Designing a nanobody against a phage protein

The target is a phage protein, or possibly one domain of it, and the binder is a nanobody (VHH) of 121 residues.

Target sequence: MKKNYRTAYNQLKKLGVTVYEDDDGFRISGEDNYPEVWADYYCEFGGTVLDDFGVNHKINDILEKQGLFAEWENTGVLGVAEL

Starting nanobody: QVQLVESGGGLVQAGGSLRLSCAASGFTFVELDFYWYRQAPGKEREWVAAISGRGGTTRYADSVKGRFTISRDNAKNTVYLQMNSLKPEDTAVYYCNVKPRSRDDEAHQYWGQGTQVTVSA

Predicted structure:
């Protein structure tokens, strides 16, 4: 996993975000939204903590500082890719 | 039910402009988030731009910021990608993607067939 991915992964894990390593990066759970709402595909929770795409602003801030972004792969999984 | 048709691709000289369109049909119960991706020969598909359905929020890949603009026309159910100051490295097949956000629908992503953009030096 590249250094920028590792940095983002470690910071998200420290916040309590559920993350899964894979060969070249990691994925973020869209189903672990208690007690804090992190990523909600259907935008049913979270009020203003989620952006228009259903991703918590804290996640976006961490990813963007590393030149990364999150994108829904399915209703329960965010992928991570380079900007 | 959802159908996506991309158009507007073509051959253009570097520094030129093109406007891509993505016409969508079959969605009556969802606010749709639209995405543009591109794939160059021998490379992985990469994200280019996104526009949310709910707030009209736009996001761009760093490689296209300031040159590309995503927009939507809700009356025509069409999303556009205005591409200015084109570079040879923008050469790719451009794909439209939509993510329906309704629990009442299948939560699958939908893809168009793509439109070729070729930028000559």
């Amino acid at each position: 996993m590249k250094k920028n991915y590792r940095t983002a992964y470690n910071q998200l894990k420290k916040l309590g975000v559920t993350v899964y390593e894979d060969d070249d990066g990691f994925r973020i759970s869209g189903e672990d939204n208690y007690p804090e709402v992190w990523a909600d595909y259907y935008c049913e929770f979270g009020g203003t903590v989620l952006d228009d795409f259903g991703v918590n602003h804290k996640i976006n801030d961490i990813l963007e500082k590393q030149g990364l972004f999150a994108e829904w792969e399915n209703t329960g999984v965010l992928g991570v890719a380079e900007l | 039910q959802v159908q996506l048709v991309e158009s507007g691709g073509g051959l253009v000289q570097a520094g030129g402009s093109l406007r891509l369109s993505c016409a969508a049909s079959g969605f009556t119960f969802v606010e749709l988030d639209f995405y543009w991706y591109r794939q160059a020969p021998g490379k992985e598909r990469e994200w280019v731009a996104a526009i949310s359905g709910r707030g009209g929020t736009t996001r761009y890949a760093d490689s296209v910021k300031g040159r590309f603009t995503i927009s939507r026309d809700n009356a025509k159910n069409t999303v556009y990608l205005q591409m200015n100051s084109l570079k040879p490295e923008d050469t790719a097949v451009y794909y439209c993607n939509v993510k329906p956000r309704s629990r009442d629908d299948e939560a699958h992503q939908y893809w168009g067939q793509g439109t070729q953009v070729t930028v000559s030096a």

The site on the target mixes aromatic and acidic side chains. Loops supply Y41, Y42, C43, E44, D51, D52, F53, T75 and L83, strands supply F69 and E71 through N74, and N60 and E64 are helical. Both chains are numbered sequentially, so nanobody positions do not follow a standard antibody scheme.

At the start, the nanobody's D33 and Y35 in CDR1 and A50, S52 and R59 in CDR2 gather around the target's F53. Its S52 and T57 hydrogen bond to the target's D52, while CDR3 reaches the target's Y41 to E44 and E71 to T75. The framework takes part too: Y37 hydrogen bonds to the target's E71, W47 rests on its F69 and L83, and D62 also meets L83.

Every structure and binding effect described here is computed, and none has been measured. Each round makes one or more swaps in the nanobody and compares the result with the working design, the best one up to that point.

1. R59V, in CDR2, is predicted to leave binding about the same. The arginine forms salt bridges with the target's D51 and E64 and lies against its F53. Valine gives up both bridges but keeps the contact with the ring. In CDR3, new hydrogen bonds appear from R101 to the backbone of the target's D52 and from the backbone of H108 to the target's Y41. The bridges seem dispensable, perhaps because exposed charges are already well served by water, or because the new bonds compensate. The working design keeps R59.

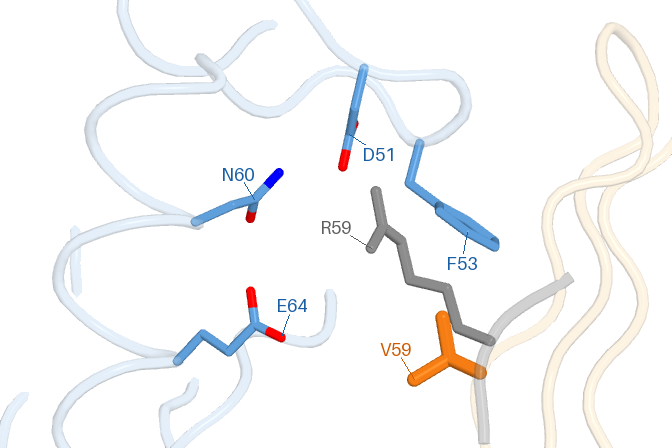
R59V beside the target's D51, F53, N60 and E64, with the old side chain in gray, the new one in orange and target residues in blue. Dashes in these pictures mark polar contacts in a single prediction; the discussion ignores those that don't recur across predictions.

2. S102W, in CDR3, is computed to be neutral. Serine only grazes the target's Y42, and the much larger tryptophan does no more. The two CDR3 hydrogen bonds of round 1 appear again, and the nanobody's K99 settles against the target's Y41, without a net benefit. A large hydrophobic side chain generally pays only when it has a surface to cover, and this one apparently finds none. S102 stays.

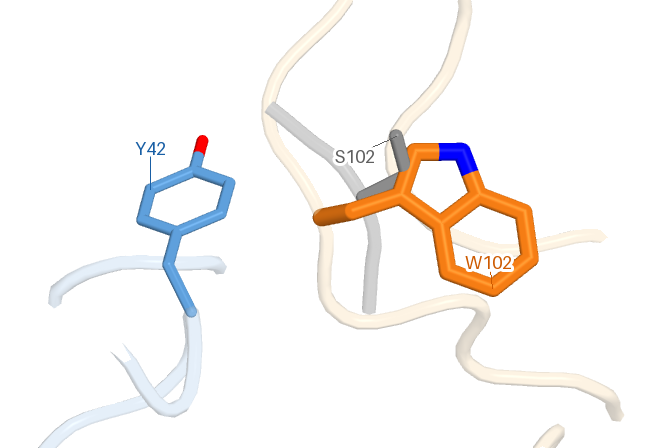
S102W next to the target's Y42.

3. Y35M/S52Q, which spans CDR1 and CDR2, is predicted to diminish binding sharply. Both original residues touch the target's F53, and the serine also contacts and hydrogen bonds to the target's D52. The variant cannot be placed on the target with confidence, so its contacts are unknown. Losing an aromatic partner for F53 could be costly, as could forcing a long glutamine into the space of a serine, but the pair does not tell us which matters. Both swaps are dropped.

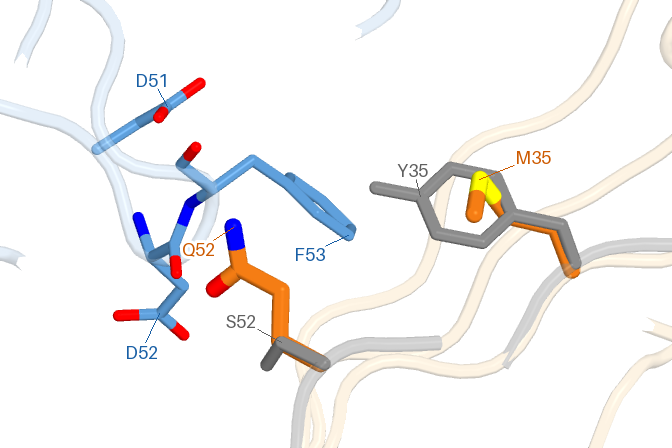
Y35M/S52Q laid onto the earlier design's pose, with the target's D51, D52 and F53.

4. R59G is computed to be strongly unfavorable, and no reliable model of the complex emerges. Glycine removes the salt bridges to the target's D51 and E64, but so does the tolerated valine of round 1. The difference is that glycine also leaves nothing to lay against the target's F53, and it makes the backbone more flexible. Either could explain the loss better than the missing charge does. The arginine is retained.

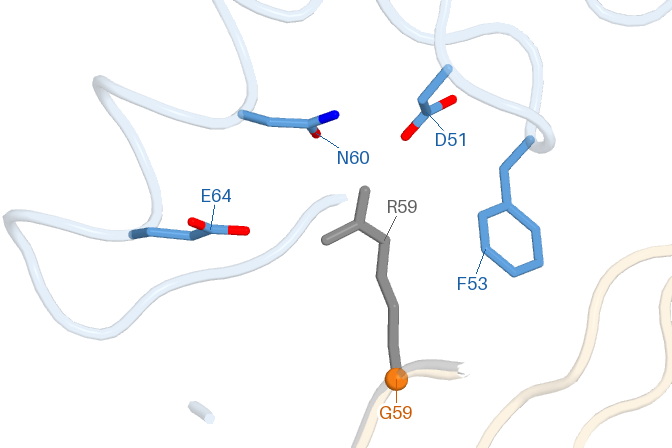
R59G superimposed on the earlier design's pose, near the target's D51, F53, N60 and E64.

5. For D33E, in CDR1, the prediction is a large loss of binding. The aspartate sits against the target's F53, whereas the glutamate variant has no trustworthy placement. The swap preserves the charge and adds just one methylene group. That extra length may crowd the ring or bring the carboxylate nearer the target's acidic D52. A swap that looks conservative can still be drastic in a close fit, and D33 remains.

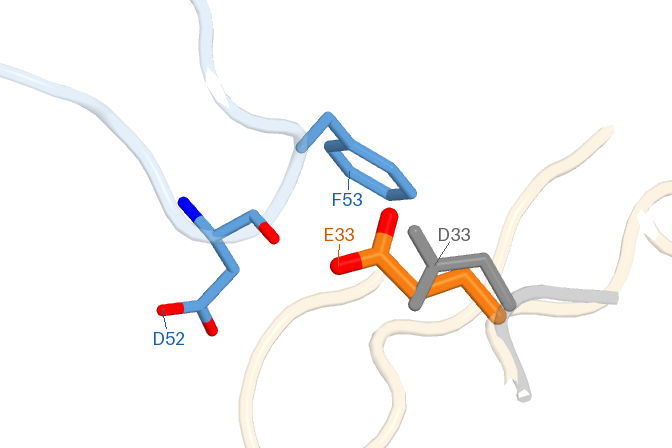
D33E set on the earlier design's pose, alongside the target's D52 and F53.

6. R59Y is predicted to diminish binding greatly. Tyrosine might seem a natural neighbor for the target's F53, yet the arginine's contact with that ring and its salt bridges give way to an uncertain binding arrangement. Taken with valine and glycine, this suggests that position 59 needs some nonpolar bulk but cannot house a broad, rigid ring. The working design is still the starting sequence.

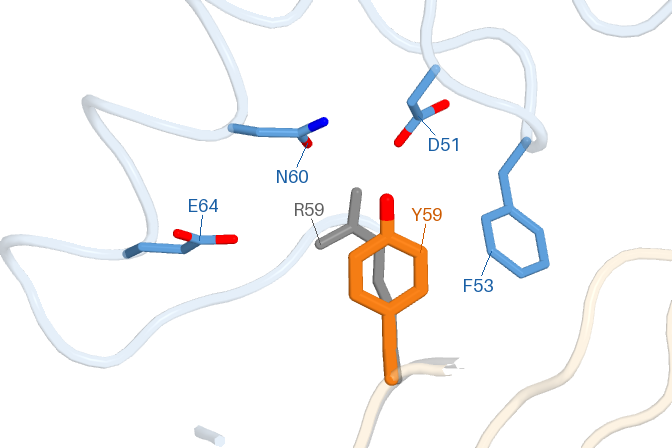
R59Y among the target's D51, F53, N60 and E64.

7. R54K, in CDR2, is computed to be favorable. The arginine leans on the target's C43, while the lysine leaves C43 and only brushes the target's D52. CDR3 adjusts as well. K99 gains contact with the target's Y41, R101 bonds to the backbone of its D52, and the backbone of H108 bonds to Y41. Hydrogen bonds from P100 to the target's Y41 and from Q109 to its E73 are lost. Because the same gains occur in the neutral round 2, the contacts do not clearly explain the improvement. R54K enters the working design.

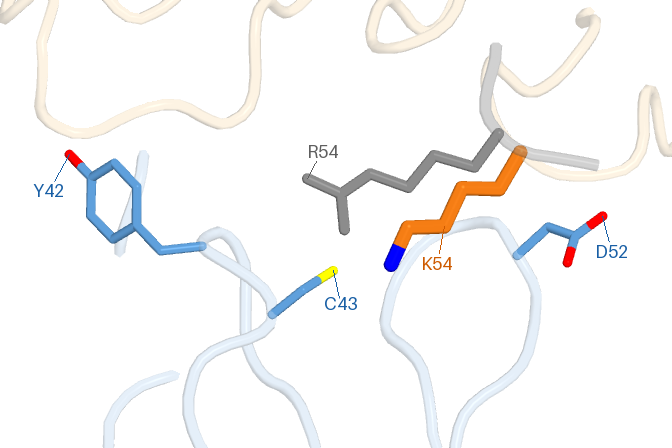
R54K with the target's Y42, C43 and D52.

8. K54I makes no appreciable difference to predicted binding. Isoleucine, like lysine, has only a glancing contact with the target's D52, and the nearby nanobody residue S52 loses its hydrogen bond to that aspartate. Since an uncharged side chain serves about as well, the gain in round 7 probably owes more to removing arginine than to anything particular about lysine. K54 is kept.

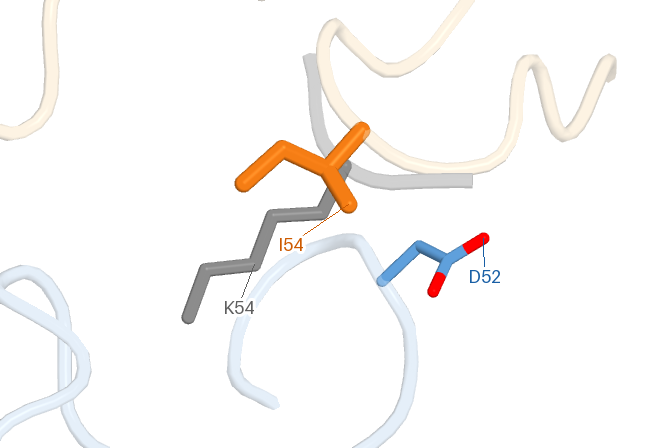
K54I near the target's D52.

9. K99R, in CDR3, is computed to be unfavorable. In the working design the lysine lies against the target's Y41 and W72. Arginine trades that packing for a salt bridge with the target's E71 and a hydrogen bond to the backbone of W72. The new polar contacts look attractive, but they require stripping water from charged groups and apparently do not repay the lost aromatic contact. The lysine stays.

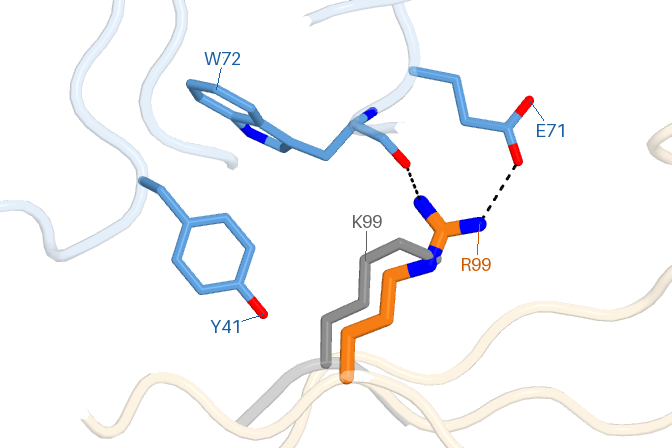
K99R with the target's Y41, E71 and W72.

10. H108F, also in CDR3, is predicted to boost binding. Histidine touches the target's N74 and T75 and makes a backbone hydrogen bond to its Y41. Phenylalanine preserves all of this and extends the packing to the target's Y41, W72 and E73. A slightly larger, less polar ring plausibly suits this aromatic patch, and unlike the tryptophan of round 2 it has a surface to cover. The working design now carries R54K/H108F.

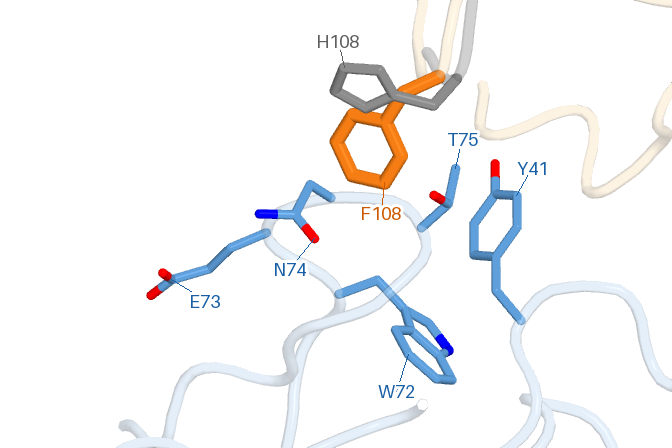
H108F with the target's Y41, W72, E73, N74 and T75.

11. D33N/G55A, in CDR1 and CDR2, is computed to be highly unfavorable. Beforehand, D33 contacts the target's F53 and G55 skims its D52; afterward, there is no dependable pose to inspect. Asparagine removes a charge with little change in size, and alanine restricts a backbone that glycine leaves free. The result fits the sensitivity of position 33 in round 5, although either swap could be responsible. Neither is carried forward.

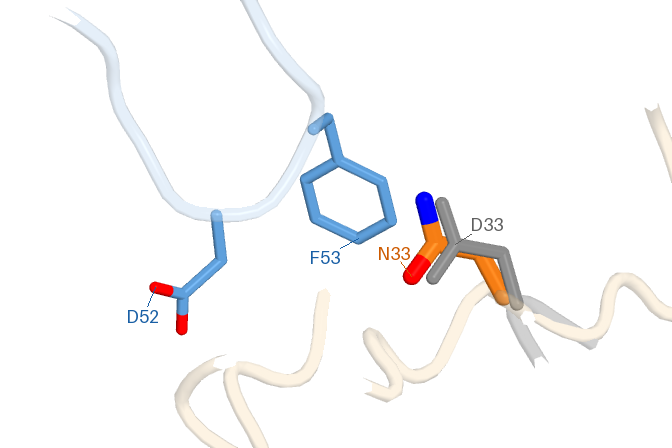
D33N laid onto the earlier design's pose, beside the target's D52 and F53.

12. With S52V, predicted binding falls steeply. In the current model the serine is tucked against the target's D52 and F53, and the valine variant gives no convincing complex. Valine is branched and lacks a hydroxyl, so it may crowd this spot while offering the aspartate no polar partner. This single swap shows that position 52 is sensitive in its own right, which round 3 could not establish. Serine is retained.

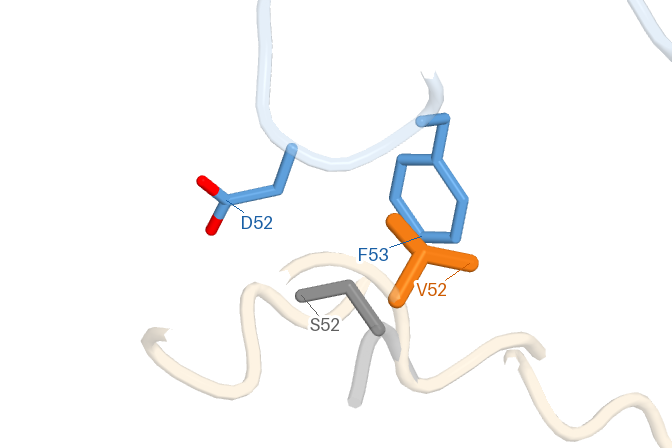
S52V superimposed on the earlier design's pose, with the target's D52 and F53.

13. K54I, now tested with F108 present, is again computed to be neutral. Both side chains sit at the fringe of the target's D52, and no other contact changes. Agreement in two backgrounds supports the view that the lysine's charge contributes little at this edge of the interface. The working design is unchanged.

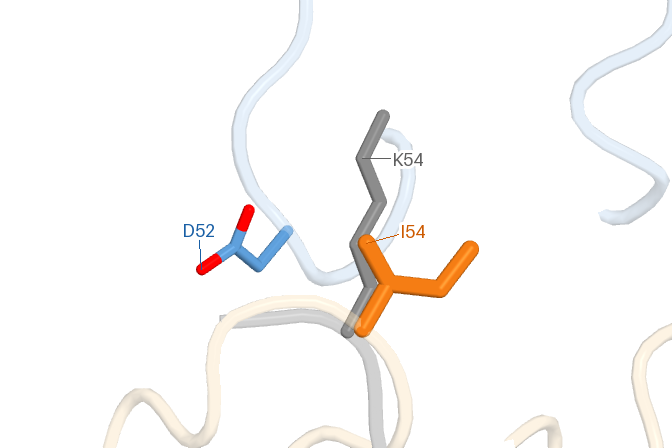
K54I beside the target's D52.

14. G55N/R101K, in CDR2 and CDR3, is predicted to boost binding. Where glycine hardly reaches the target's D52, asparagine packs against it and hydrogen bonds to it through both backbone and side chain. At position 101, lysine keeps the arginine's packing and backbone hydrogen bond with the target's Y41, as well as its bond to the backbone of D52. It gives up the side-chain bonds to the backbones of Y41 and F53 and the packing on F53. The nanobody's R103 also loses packing on the target's E44, though their salt bridge persists. Better engagement of D52 is a plausible source of the gain, but neither swap is tested alone. Both join the working design.

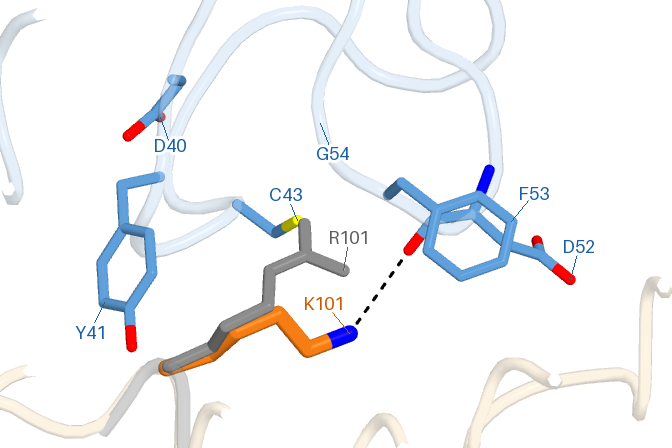
R101K with the target's D40, Y41, C43, D52, F53 and G54.

15. K99L is computed to be unfavorable. Leucine touches the target's Y41 and W72 just as lysine does. Elsewhere, R59 switches its salt bridge from the target's E64 to D51, and K101 gains a bond to the backbone of the target's F53. These contacts offer no obvious reason for the loss. Read with round 9, the result suggests that position 99 benefits from both a slender chain against the rings and a positive charge near an acidic surface. Lysine supplies both and is kept.

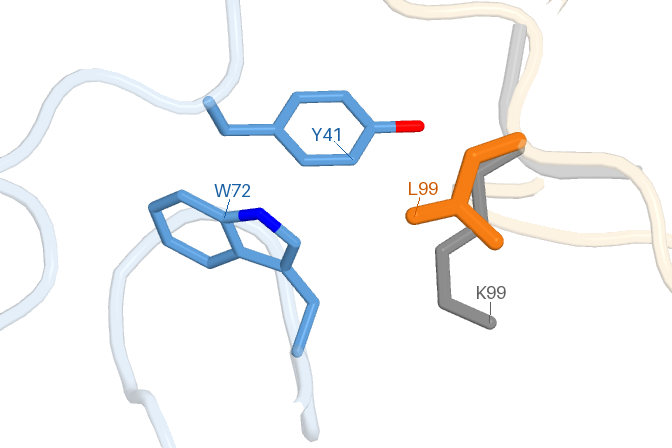
K99L against the target's Y41 and W72.

16. S102E/R103F, in CDR3, is predicted to diminish binding severely. S102 lightly touches the target's Y41 and Y42, while R103 lies on Y42 and forms a salt bridge with the target's E44. The variant's position on the target is unresolved. Removing a positive charge and adding a negative one near E44 could well be repulsive, though the two effects cannot be separated. The pair is set aside.

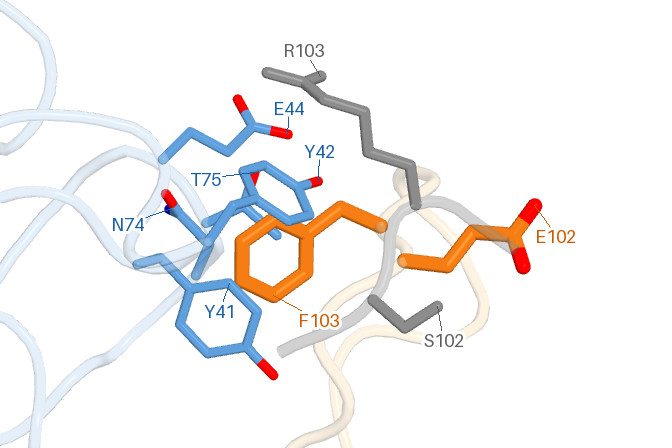
S102E/R103F set on the earlier design's pose, with the target's Y41, Y42, E44, N74 and T75.

17. The CDR2 pair S52I/N55L is computed to be very unfavorable. In the working design both residues hydrogen bond to the target's D52, and S52 also touches its F53. No credible pose is found for the variant. Two hydrophobic side chains would leave the carboxylate short of partners, and isoleucine repeats the branching of valine in round 12. The swap at 52 might suffice to explain the loss, so leucine at 55 cannot be judged separately. Both polar residues stay.

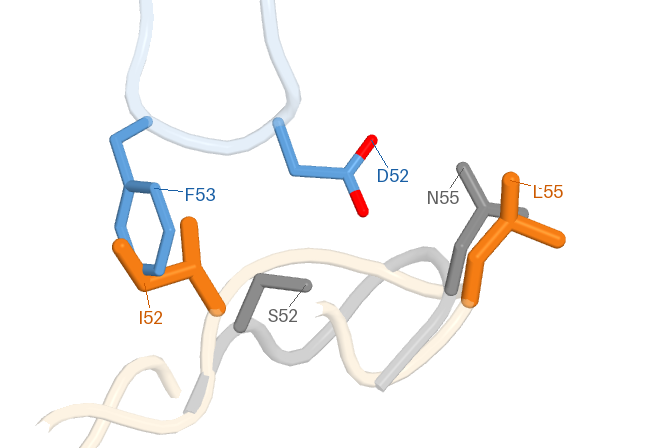
S52I/N55L laid onto the earlier design's pose, near the target's D52 and F53.

18. R59K/R103Y, in CDR2 and CDR3, brings a large predicted drop in binding. R59 contacts the target's F53 and pairs with its E64, and R103 contacts the target's Y42 and pairs with its E44. The variant cannot be modelled in place with any certainty. Since valine is tolerated at 59 and both variants lacking R103 fare badly, suspicion falls on R103Y. However, position 59 is selective about shape, and R103 is never swapped alone. Both arginines remain.

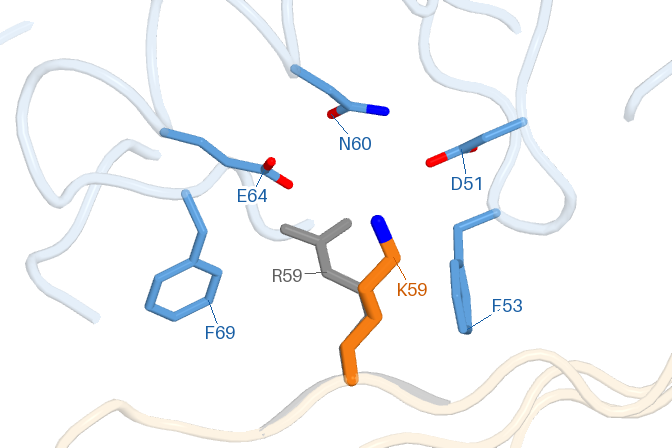
R59K superimposed on the earlier design's pose, with the target's D51, F53, N60, E64 and F69.

The best design overall is the one from round 14, which carries R54K/G55N/R101K/H108F. It is predicted to bind far better than the starting nanobody, and its interface is modelled with confidence.

Final nanobody: QVQLVESGGGLVQAGGSLRLSCAASGFTFVELDFYWYRQAPGKEREWVAAISGKNGTTRYADSVKGRFTISRDNAKNTVYLQMNSLKPEDTAVYYCNVKPKSRDDEAFQYWGQGTQVTVSA

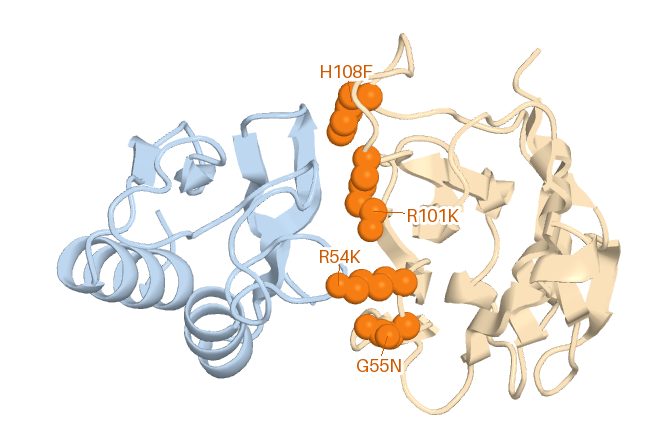
The whole final complex, with the target in pale blue, the nanobody in pale orange and the side chains that differ from the start as orange spheres.

The predictions favor a close fit around the target's D52 and F53. The nanobody's D33, Y35, A50, S52, T57 and R59 surround the ring, and small polar side chains at 52, 55 and 57 hydrogen bond to the aspartate. Aspartate is preferred at 33 and serine at 52. Position 59 accepts arginine or valine, while lysine or isoleucine serves at the peripheral position 54.

On the target's Y41 and W72, the predictions favor lysine at 99 and phenylalanine at 108. Lysine at 101 is supported only together with N55, and arginine at 103 is worth keeping beside the target's Y42 and E44. Framework residues Y37, W47 and D62 hold their contacts with the target's E71, F69 and L83, though no swap tests them.

The changes to avoid, by these predictions, are a longer side chain at 33, a branched hydrophobic one at 52, glycine or tyrosine at 59, arginine or leucine at 99, and a return to arginine at 54. Extra bulk at 102 brings no computed gain, and even on this acidic target a new salt bridge is not a sufficient reason to give up packing against its aromatic rings.